Side-chain recognition in a minibinder designed against OhrA

The target was the organic hydroperoxide resistance protein OhrA from Actinomycetes.

Target sequence: MTTELYTATVSATATGVTSDDGVLSLSVREPAELGGPGEATNPEQLMAAALSSCLVESLRIALGTVGGSVDELAVKGTVVLTDSDASGYDAKFALSVSLPGTDNPEAVLAQATSICPFLKVIDAVDVTLE

Starting binder sequence: GRPHVRVDKKFREIGAVYMLMSQKAGRVSEALVERILRDPERVMREMGASEDERRRILAILARFDPESREKLREFGRKSQ

A model of the two together, with the target as the first chain:
């Protein structure tokens, strides 16, 4: 049995994204590094933000189960857009996770990644524990 | 350097087992890990895991290779 808990819908055009409920409204432009006008967010930043924020919430839950502190929990997400003759455009994902004061940080990471829904969609991601 | 972890399905499944143990027992010891690896259904019942939780975790444990078993033991040792 599958229960639907929450649905978000976002419409995108060449210039931006807007959610149906109006909470998300952002200009989106190609970065200057790719020949665009810049001065806005881009798909790479949006994906990094989504992965990082999802993992933060999952880490809060994991720390809560072991009684750990969430005060200095931090996640940095990196998306690298590459272009190669073999495959054209590719995106590579990496995460950096900081869990200061946590006795068993790899186990906490394992717990968090077991419940993070976005990481279940991605085949694999490399994580550096700070 | 800093520890580097490849987070794939295997790593996430080790995490799922550890998550259940943490939720039900509080602290996870190496002794508890050894018990669940040896007799998972009994141990999960004793911890109060639901039928759905037991079914899901039994399927995961059936897929554990020796490396996954040892990683879970390592997590138990470091949590004591």
């Amino acid at each position: 049995m599958t229960t639907e808990l929450y649905t978000a819908t976002v419409s995108a055009t060449a210039t931006g994204v807007t959610s149906d409920d109006g909470v998300l409204s952002l200009s989106v432009r190609e970065p200057a590094e790719l020949g665009g006008p810049g001065e806005a967010t881009n798909p790479e930043q949006l994906m990094a933000a989504a992965l990082s924020s999802c993992l933060v919430e999952s880490l809060r839950i994991a720390l809560g189960t072991v009684g750990g502190s969430v005060d200095e929990l931090a996640v940095k997400g990196t998306v690298v857009l590459t272009d190669s003759d073999a495959s054209g455009y590719d995106a590579k994902f990496a995460l950096s996770v900081s869990l200061p004061g946590t006795d068993n940080p790899e186990a906490v990471l394992a717990q968090a990644t077991s419940i993070c829904p976005f990481l279940k969609v991605i085949d694999a991601v490399d994580v550096t524990l700070e | 350097g800093r520890p580097h972890v490849r987070v794939d399905k295997k790593f996430r499944e080790i995490g799922a087992v550890y998550m259940l143990m943490s939720q039900k027992a509080g602290r996870v010891s190496e002794a508890l890990v050894e018990r669940i690896l040896r007799d998972p259904e009994r141990v999960m019942r004793e911890m109060g895991a639901s039928e759905d939780e037991r079914r899901r975790i039994l399927a995961i444990l059936a897929r554990f290779d020796p490396e996954s078993r040892e990683k879970l033991r390592e997590f138990g040792r470091k949590s004591q």

All structures were generated by a model and all effects on binding were predicted from them, not measured.

The first variant was F11M+F75L. In the starting binder, Phe11 lay against target Glu106, Leu109 and Ala110, while Phe75 touched target Glu106, Ala107 and Ala110 and made a backbone hydrogen bond to target Asn104. The variant was far less likely to bind, by the model, and could not be placed reliably. Both replacements were hydrophobic, so the size and flatness of one or both rings probably mattered.

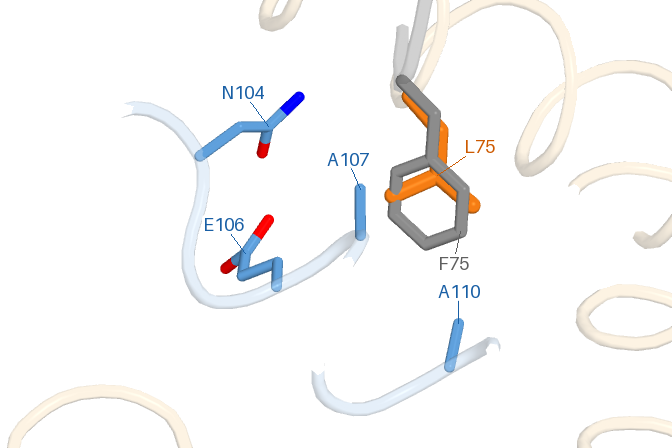
F75L beside target Asn104, Glu106, Ala107 and Ala110, with the old side chain gray, the new one orange and target residues blue. Here and below, any dashes link polar atoms that lie close in one sampled model; only those that persist from model to model count as bonds in the text.

In P3G+E74D, binder Pro3 had rested on target Leu129 and shared a backbone hydrogen bond with it, and binder Glu74 had been near the like charge of target Glu106. Predicted binding was essentially unchanged, and the parent was retained. Gly3 kept the backbone bond and Asp74 the unfavorable charge. Binder Arg2 lost its contact with target Thr128 and its salt bridge to target Glu130, but gained a backbone bond to Leu129 that may have compensated.

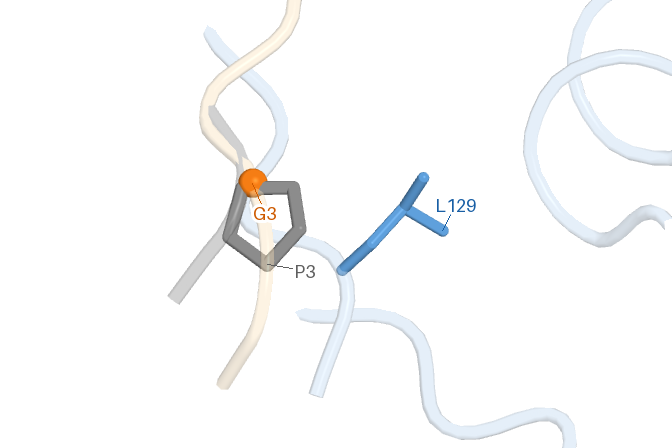
P3G beside target Leu129.

P3H+M19H replaced the same proline along with binder Met19, which touched target Gln111. This variant was predicted to bind more tightly and became the parent. His3 kept the Leu129 contacts and added a hydrogen bond to target Glu106. His19 hydrogen-bonded to Gln111 and reached target Ile115, and binder Ser22 formed hydrogen bonds to target Thr65. Histidine offers both a packing surface and polar nitrogens, which may have suited either site.

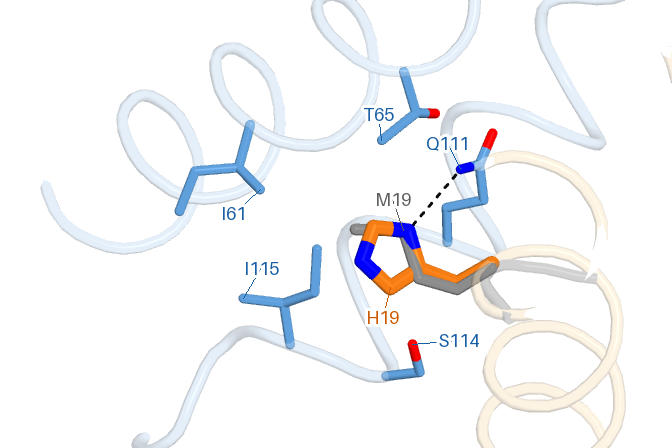
M19H among target Thr65, Gln111, Ser114 and Ile115.

H19F+S22A removed the binder groups that hydrogen-bonded to target Gln111 and Thr65. The result was a predicted loss. Phe19 contacted target Ile61, Thr65, Gln111 and Ile115, whereas Ala22 only grazed the surface. The broader packing apparently did not make up for the missing histidine bond, the smaller residue at position 22, or both.

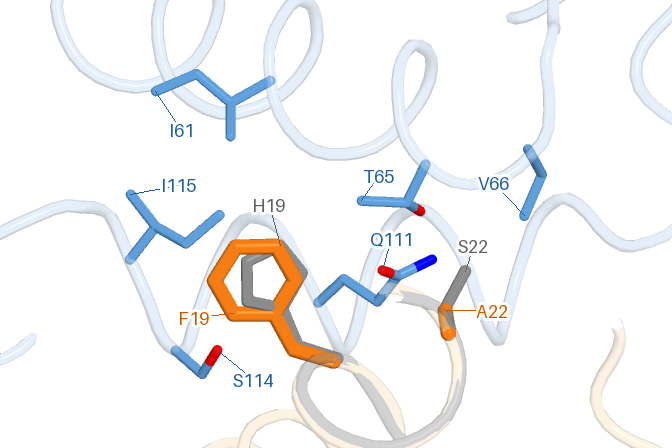
H19F and S22A near target Ile61, Thr65, Gln111 and Ile115.

Y18S+F75Q changed binder Tyr18, which lay on target Ala107 and Gln111, and Phe75, which covered the adjoining patch around target Ala110. The model made binding much less likely and found no dependable arrangement of the complex. Alanines leave a shallow, nonpolar helix face that broad rings can cover, and the smaller polar replacements probably left it exposed.

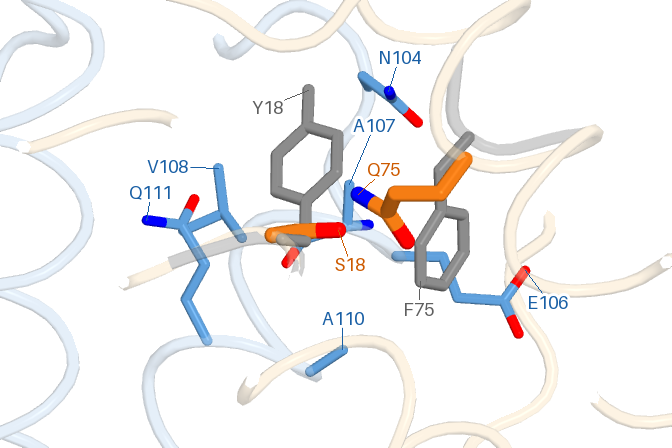
F75Q and Y18S laid onto the parent's pose, near target Glu106, Ala107, Ala110 and Gln111.

R2E+F75H altered Phe75 together with binder Arg2, which touched target Thr128 and formed a salt bridge with target Glu130. Binding was predicted to be far weaker. Glu2 kept the Thr128 contact but could not pair with another acid. His75 retained the contacts with target Asn104, Glu106 and Ala107 but no longer covered Ala110. Either the charge reversal or the smaller, more polar ring could have been responsible.

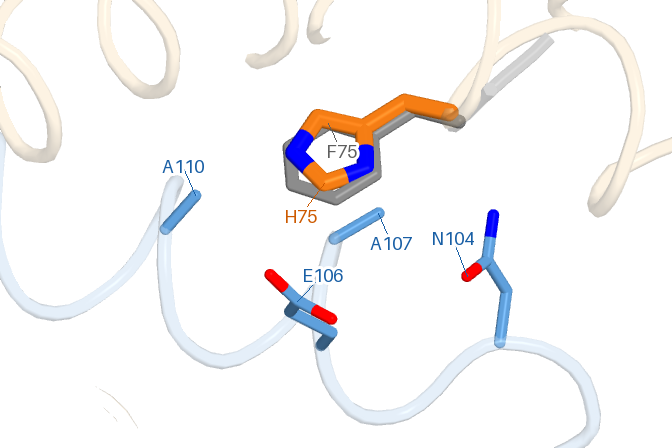
F75H beside target Asn104, Glu106, Ala107 and Ala110.

F11L+G15N involved binder Phe11, seated on target Glu106, Leu109 and Ala110, and binder Gly15, which only brushed target Ala110, Gln111 and Ser114. A large predicted loss followed, with no trustworthy pose. Leucine may have filled the ring's place poorly. A glycine facing another helix also often permits close approach, which asparagine could have obstructed.

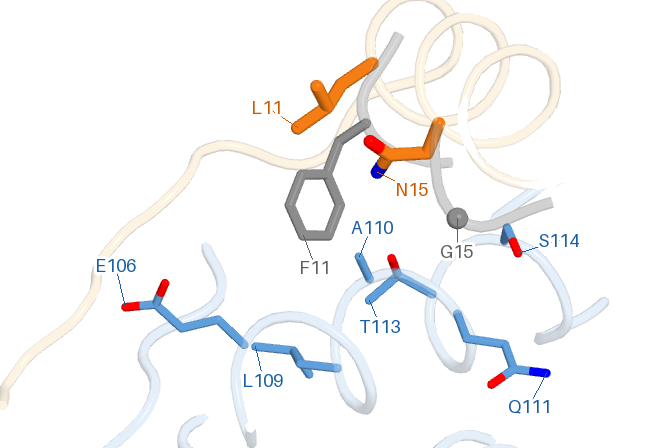
G15N and F11L facing target Leu109, Ala110, Gln111 and Ser114.

In K9N+K71N, binder Lys9 had scarcely reached target Asp123, while binder Lys71 had formed a salt bridge with target Glu106. The variant was predicted to bind more weakly. Asn9 remained marginal, Asn71 made no persistent contact, and binder Ser22 lost its bond to the backbone of target Thr65. Leaving Glu106 without its lysine partner was a plausible cause, although it was not tested alone.

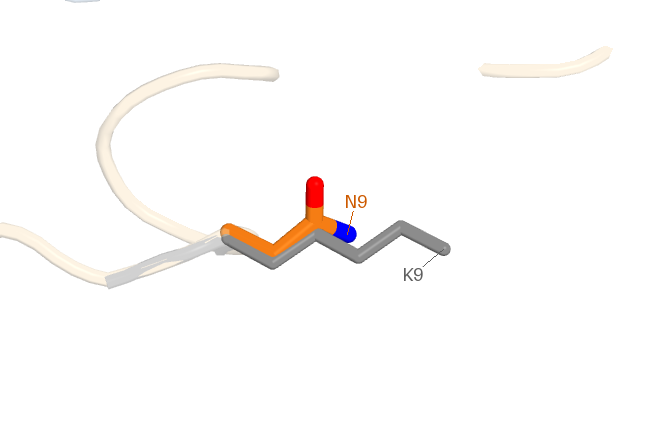
K9N, with no target residue close enough to be drawn.

D8N+F75R combined a mutation of binder Asp8, a loop residue just within reach of target Asp123 and Ala124, with one of Phe75 on the target helix. This variant was much less likely to bind, by the model, and its position was uncertain. Arginine might have paired with target Glu106, but its flexible, charged side chain was probably a poor cover for Ala107 and Ala110. A cost from changing the loop could not be excluded.

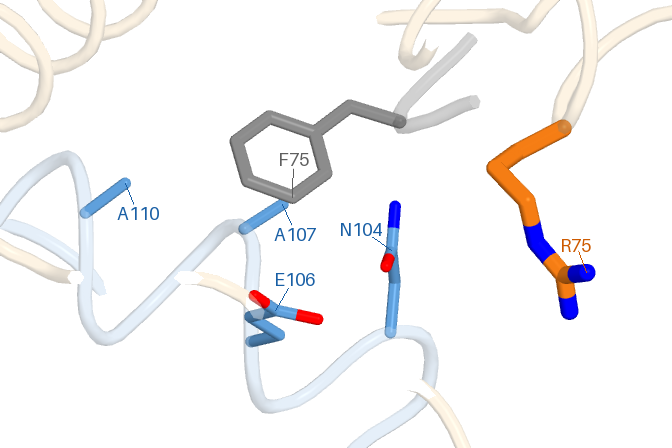
F75R laid onto the parent's pose, beside target Asn104, Glu106, Ala107 and Ala110.

V5P+H19L replaced binder Val5, which touched target Glu106 and Leu109 and paired through its backbone with target Val127, and His19, the partner of target Gln111. The predicted loss was large. Pro5 lost the Val127 bond, and the binder also lost the backbone bond from Val7 to target Val125 and the salt bridge from Arg6 to target Asp126. Proline has no amide hydrogen and probably disrupted the pairing of the strands. Leu19 packed against target Thr65, Gln111 and Ile115 without a hydrogen bond, which may have added to the cost.

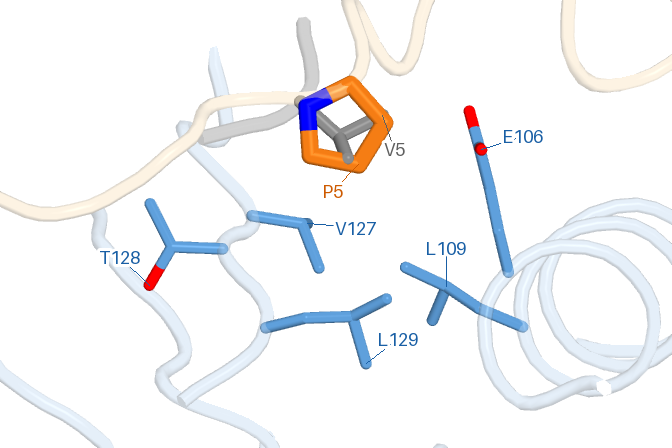
V5P beside target Glu106, Leu109, Val127 and Leu129.

E74S+S79Q changed binder Glu74, near target Glu106, and binder Ser79, which hydrogen-bonded to target Asn104. The model predicted about the same binding, so the parent stood. Neither new residue held a contact, and binder Ser22 lost its bonds to target Thr65. Relief of charge repulsion may have offset these losses, or all of these interactions may have been minor.

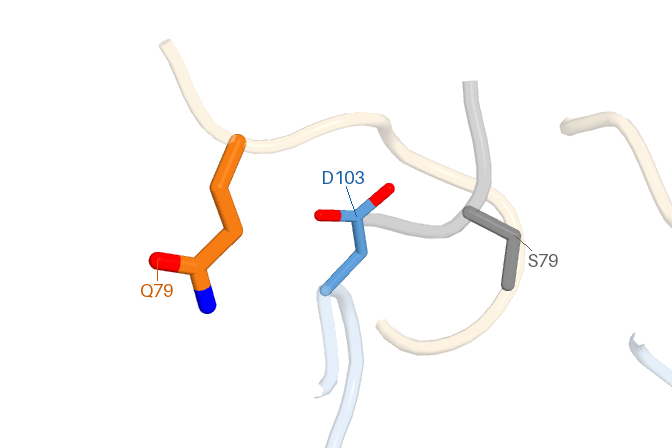
S79Q near target Asp103, with the parent laid onto the variant's pose.

V5I+S22V exchanged binder Val5, beside target Glu106 and Leu109, and Ser22, the hydrogen-bonding partner of target Thr65. The pair gave a predicted gain and was carried forward. Ile5 preserved the backbone bond to target Val127 and touched Leu129 in place of Leu109, while Val22 packed against Thr65. Binder Lys71 gained packing on Glu106, although His3 lost its Glu106 bond and its packing on Leu129. Added nonpolar surface at one or both sites was the likely benefit, and the serine's bonds appeared dispensable.

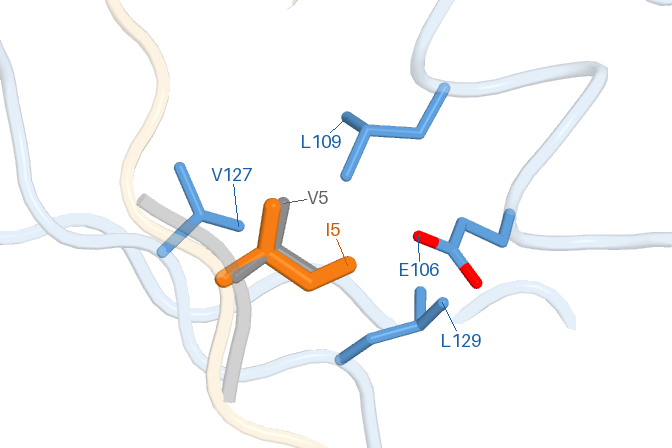
V5I among target Glu106, Leu109, Val127 and Leu129.

D8Q+Y18K altered binder Asp8, at the fringe near target Asp123 and Ala124, and Tyr18, lying across target Ala107 and Gln111. Binding became far less likely, by the model, and no reliable complex emerged. Lysine has length but no flat face, so it probably could not replace the ring. The role of the loop mutation again remained unresolved.

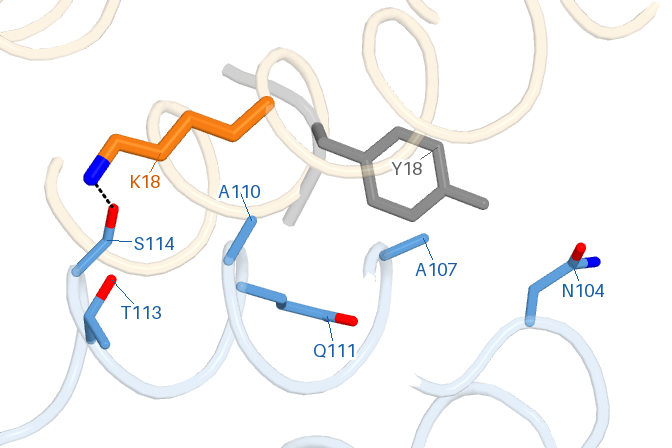
Y18K near target Ala107, Ala110 and Gln111.

In A59E+S79N, binder Ala59 had made no lasting target contact, and Ser79 had hydrogen-bonded to target Asn104. Tighter binding was predicted, and the variant became the parent. Glu59 stayed out of the interface and Asn79 kept the bond to Asn104. The amide may have offered better geometry, but the contacts did not explain the gain.

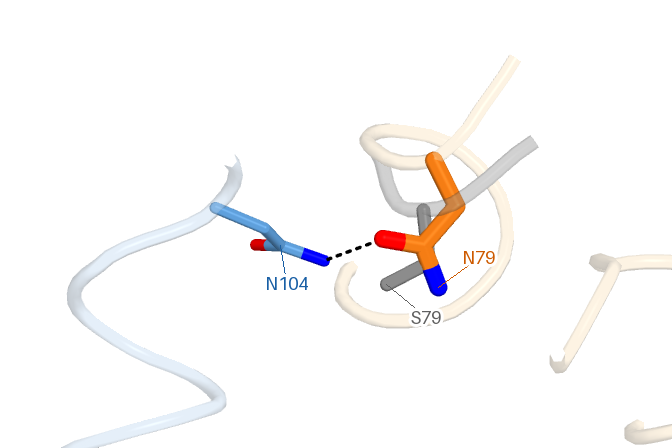
S79N beside target Asn104.

R6I+K71H replaced two basic binder residues: Arg6 touched target Ala124 and formed a salt bridge with Asp126, and Lys71 formed one with target Glu106. Predicted binding hardly moved, and neither mutation was kept. Ile6 packed on Asp126 and His71 hydrogen-bonded to Glu106. Binder Asp8 gained contact with Ala124, and Arg12 a bond to the backbone of target Ile122. These salt bridges thus seemed replaceable when other contacts took over.

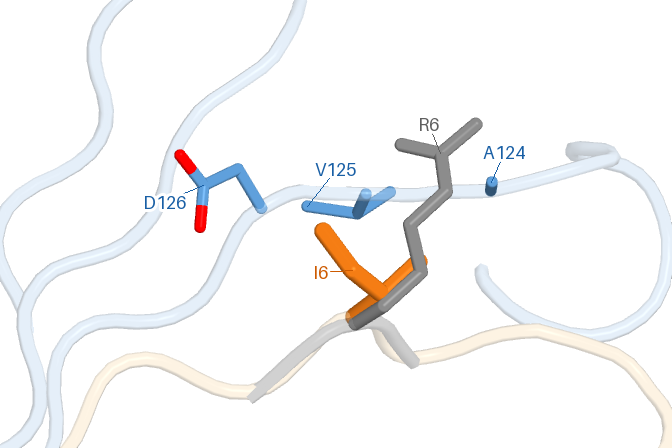
R6I beside target Ala124, Val125 and Asp126.

I5R+D8N changed binder Ile5, packed against target Glu106 and Leu129, and the peripheral Asp8 near target Asp123. The variant was predicted to bind much more weakly. Arg5 kept the backbone bond to target Val127 and made a salt bridge with Glu106, but lost the Leu129 contact, and Asn8 drifted out of reach. The new ion pair probably could not repay placing a charge in a largely nonpolar site, although every variant altering Asp8 also carried a large predicted loss.

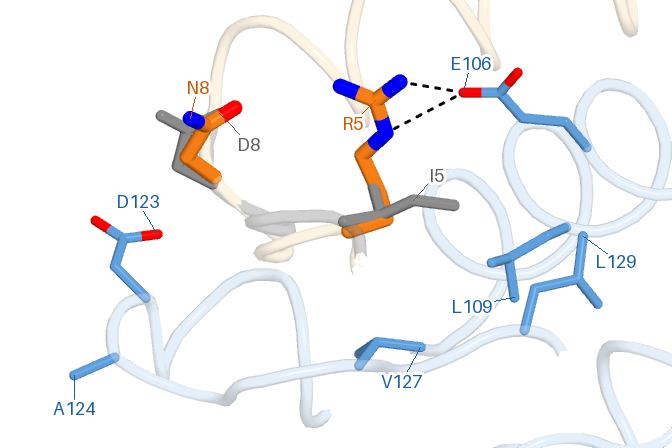
I5R and D8N near target Glu106, Asp123, Val127 and Leu129.

R2M+V7F replaced binder Arg2, paired with target Glu130, and binder Val7, which touched target Thr113 and Val127 and made a backbone bond to Val125. This brought a large predicted loss. Met2 touched target Thr128 without the salt bridge. Phe7 reached target Leu119 but lost the backbone bond, while binder Arg6 lost its bridge to Asp126 and binder Arg12 its packing on Leu119. The bulky ring may have wedged the strands apart.

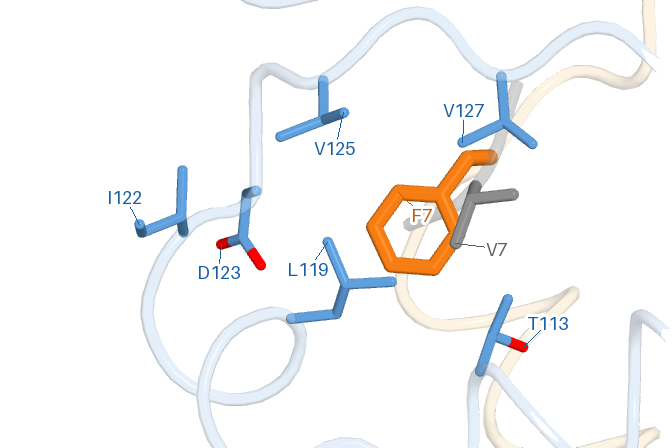
V7F among target Thr113, Leu119, Val125 and Val127.

In R2K+K24P, binder Arg2 had engaged target Thr128 and Glu130, whereas binder Lys24 had no regular target contact. The variant was less likely to bind, by the model. Lys2 touched both residues but formed no salt bridge despite its charge. Because that bridge had been lost in P3G+E74D without predicted cost, distortion of the binder's helix by Pro24 was an equally plausible explanation.

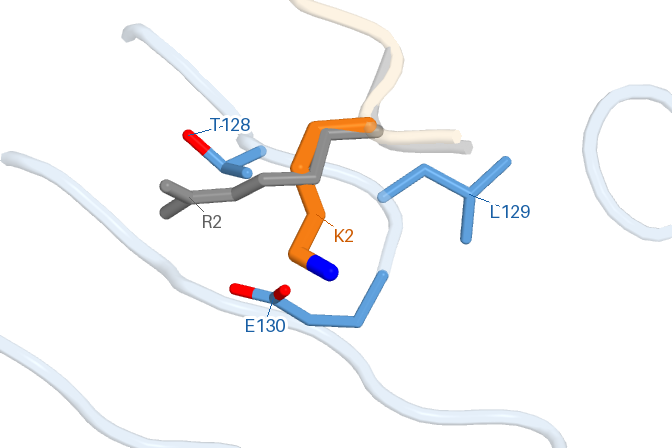
R2K beside target Thr128, Leu129 and Glu130.

R6A+Y18H shortened binder Arg6, which contacted target Ala124 and Asp126, and Tyr18, which covered target Ala107 and Gln111. Weaker binding was predicted. Ala6 only skimmed target Val125, and His18 hardly reached the tyrosine's former partners. Unlike Ile6, alanine offered no substitute packing, so reduced coverage at either site could have accounted for the result.

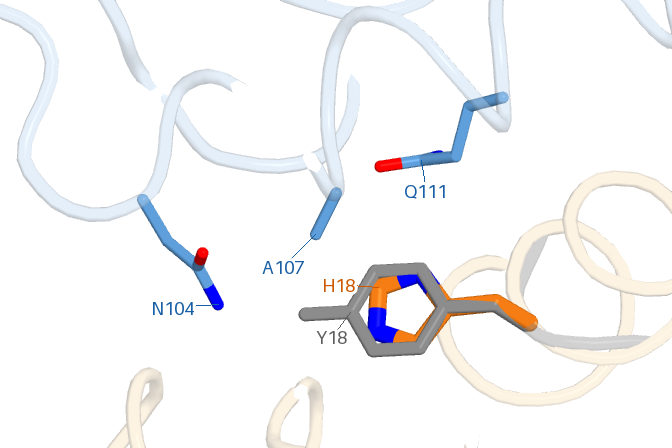
Y18H near target Asn104, Ala107 and Gln111.

The best design was the parent established by A59E+S79N, which carried P3H+V5I+M19H+S22V+A59E+S79N relative to the start. It was predicted to bind far more tightly than the starting binder, and its interface was modelled with confidence.

Final binder sequence: GRHHIRVDKKFREIGAVYHLMVQKAGRVSEALVERILRDPERVMREMGASEDERRRILEILARFDPESREKLREFGRKNQ

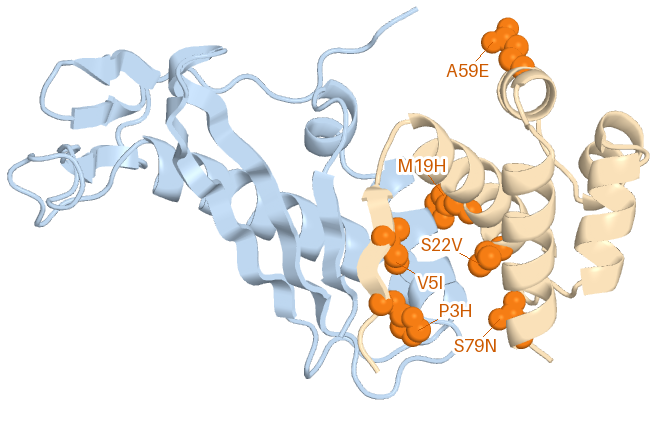
The final complex, with the target pale blue, the binder pale orange and side chains that differ from the start shown as orange spheres.

Because mutations came in pairs, the preferences of single positions remained inferences. The predictions favored a binder strand whose residues 3, 5 and 7 paired with the backbone of target Leu129, Val127 and Val125, with a branched hydrophobic residue at position 5, preferably isoleucine, and valine at 7. They also favored large aromatic rings, binder Phe11, Tyr18 and Phe75, over the target helix around Ala107, Ala110 and Gln111, with glycine retained at 15. Binder Arg12 remained against target Thr113 and Leu119 but was never varied.

Around this core, the model preferred binder His19 at target Gln111, Val22 at Thr65, Asn79 at Asn104 and Arg2 at Glu130. Lysine or histidine at 71 could partner target Glu106, and arginine or isoleucine at 6 could meet Asp126. The predictions argued against shrinking the aromatic residues or making them polar, putting proline or charge at 5, adding bulk at 7 or 15, and, less certainly, replacing Asp8 or placing proline in the helix at 24.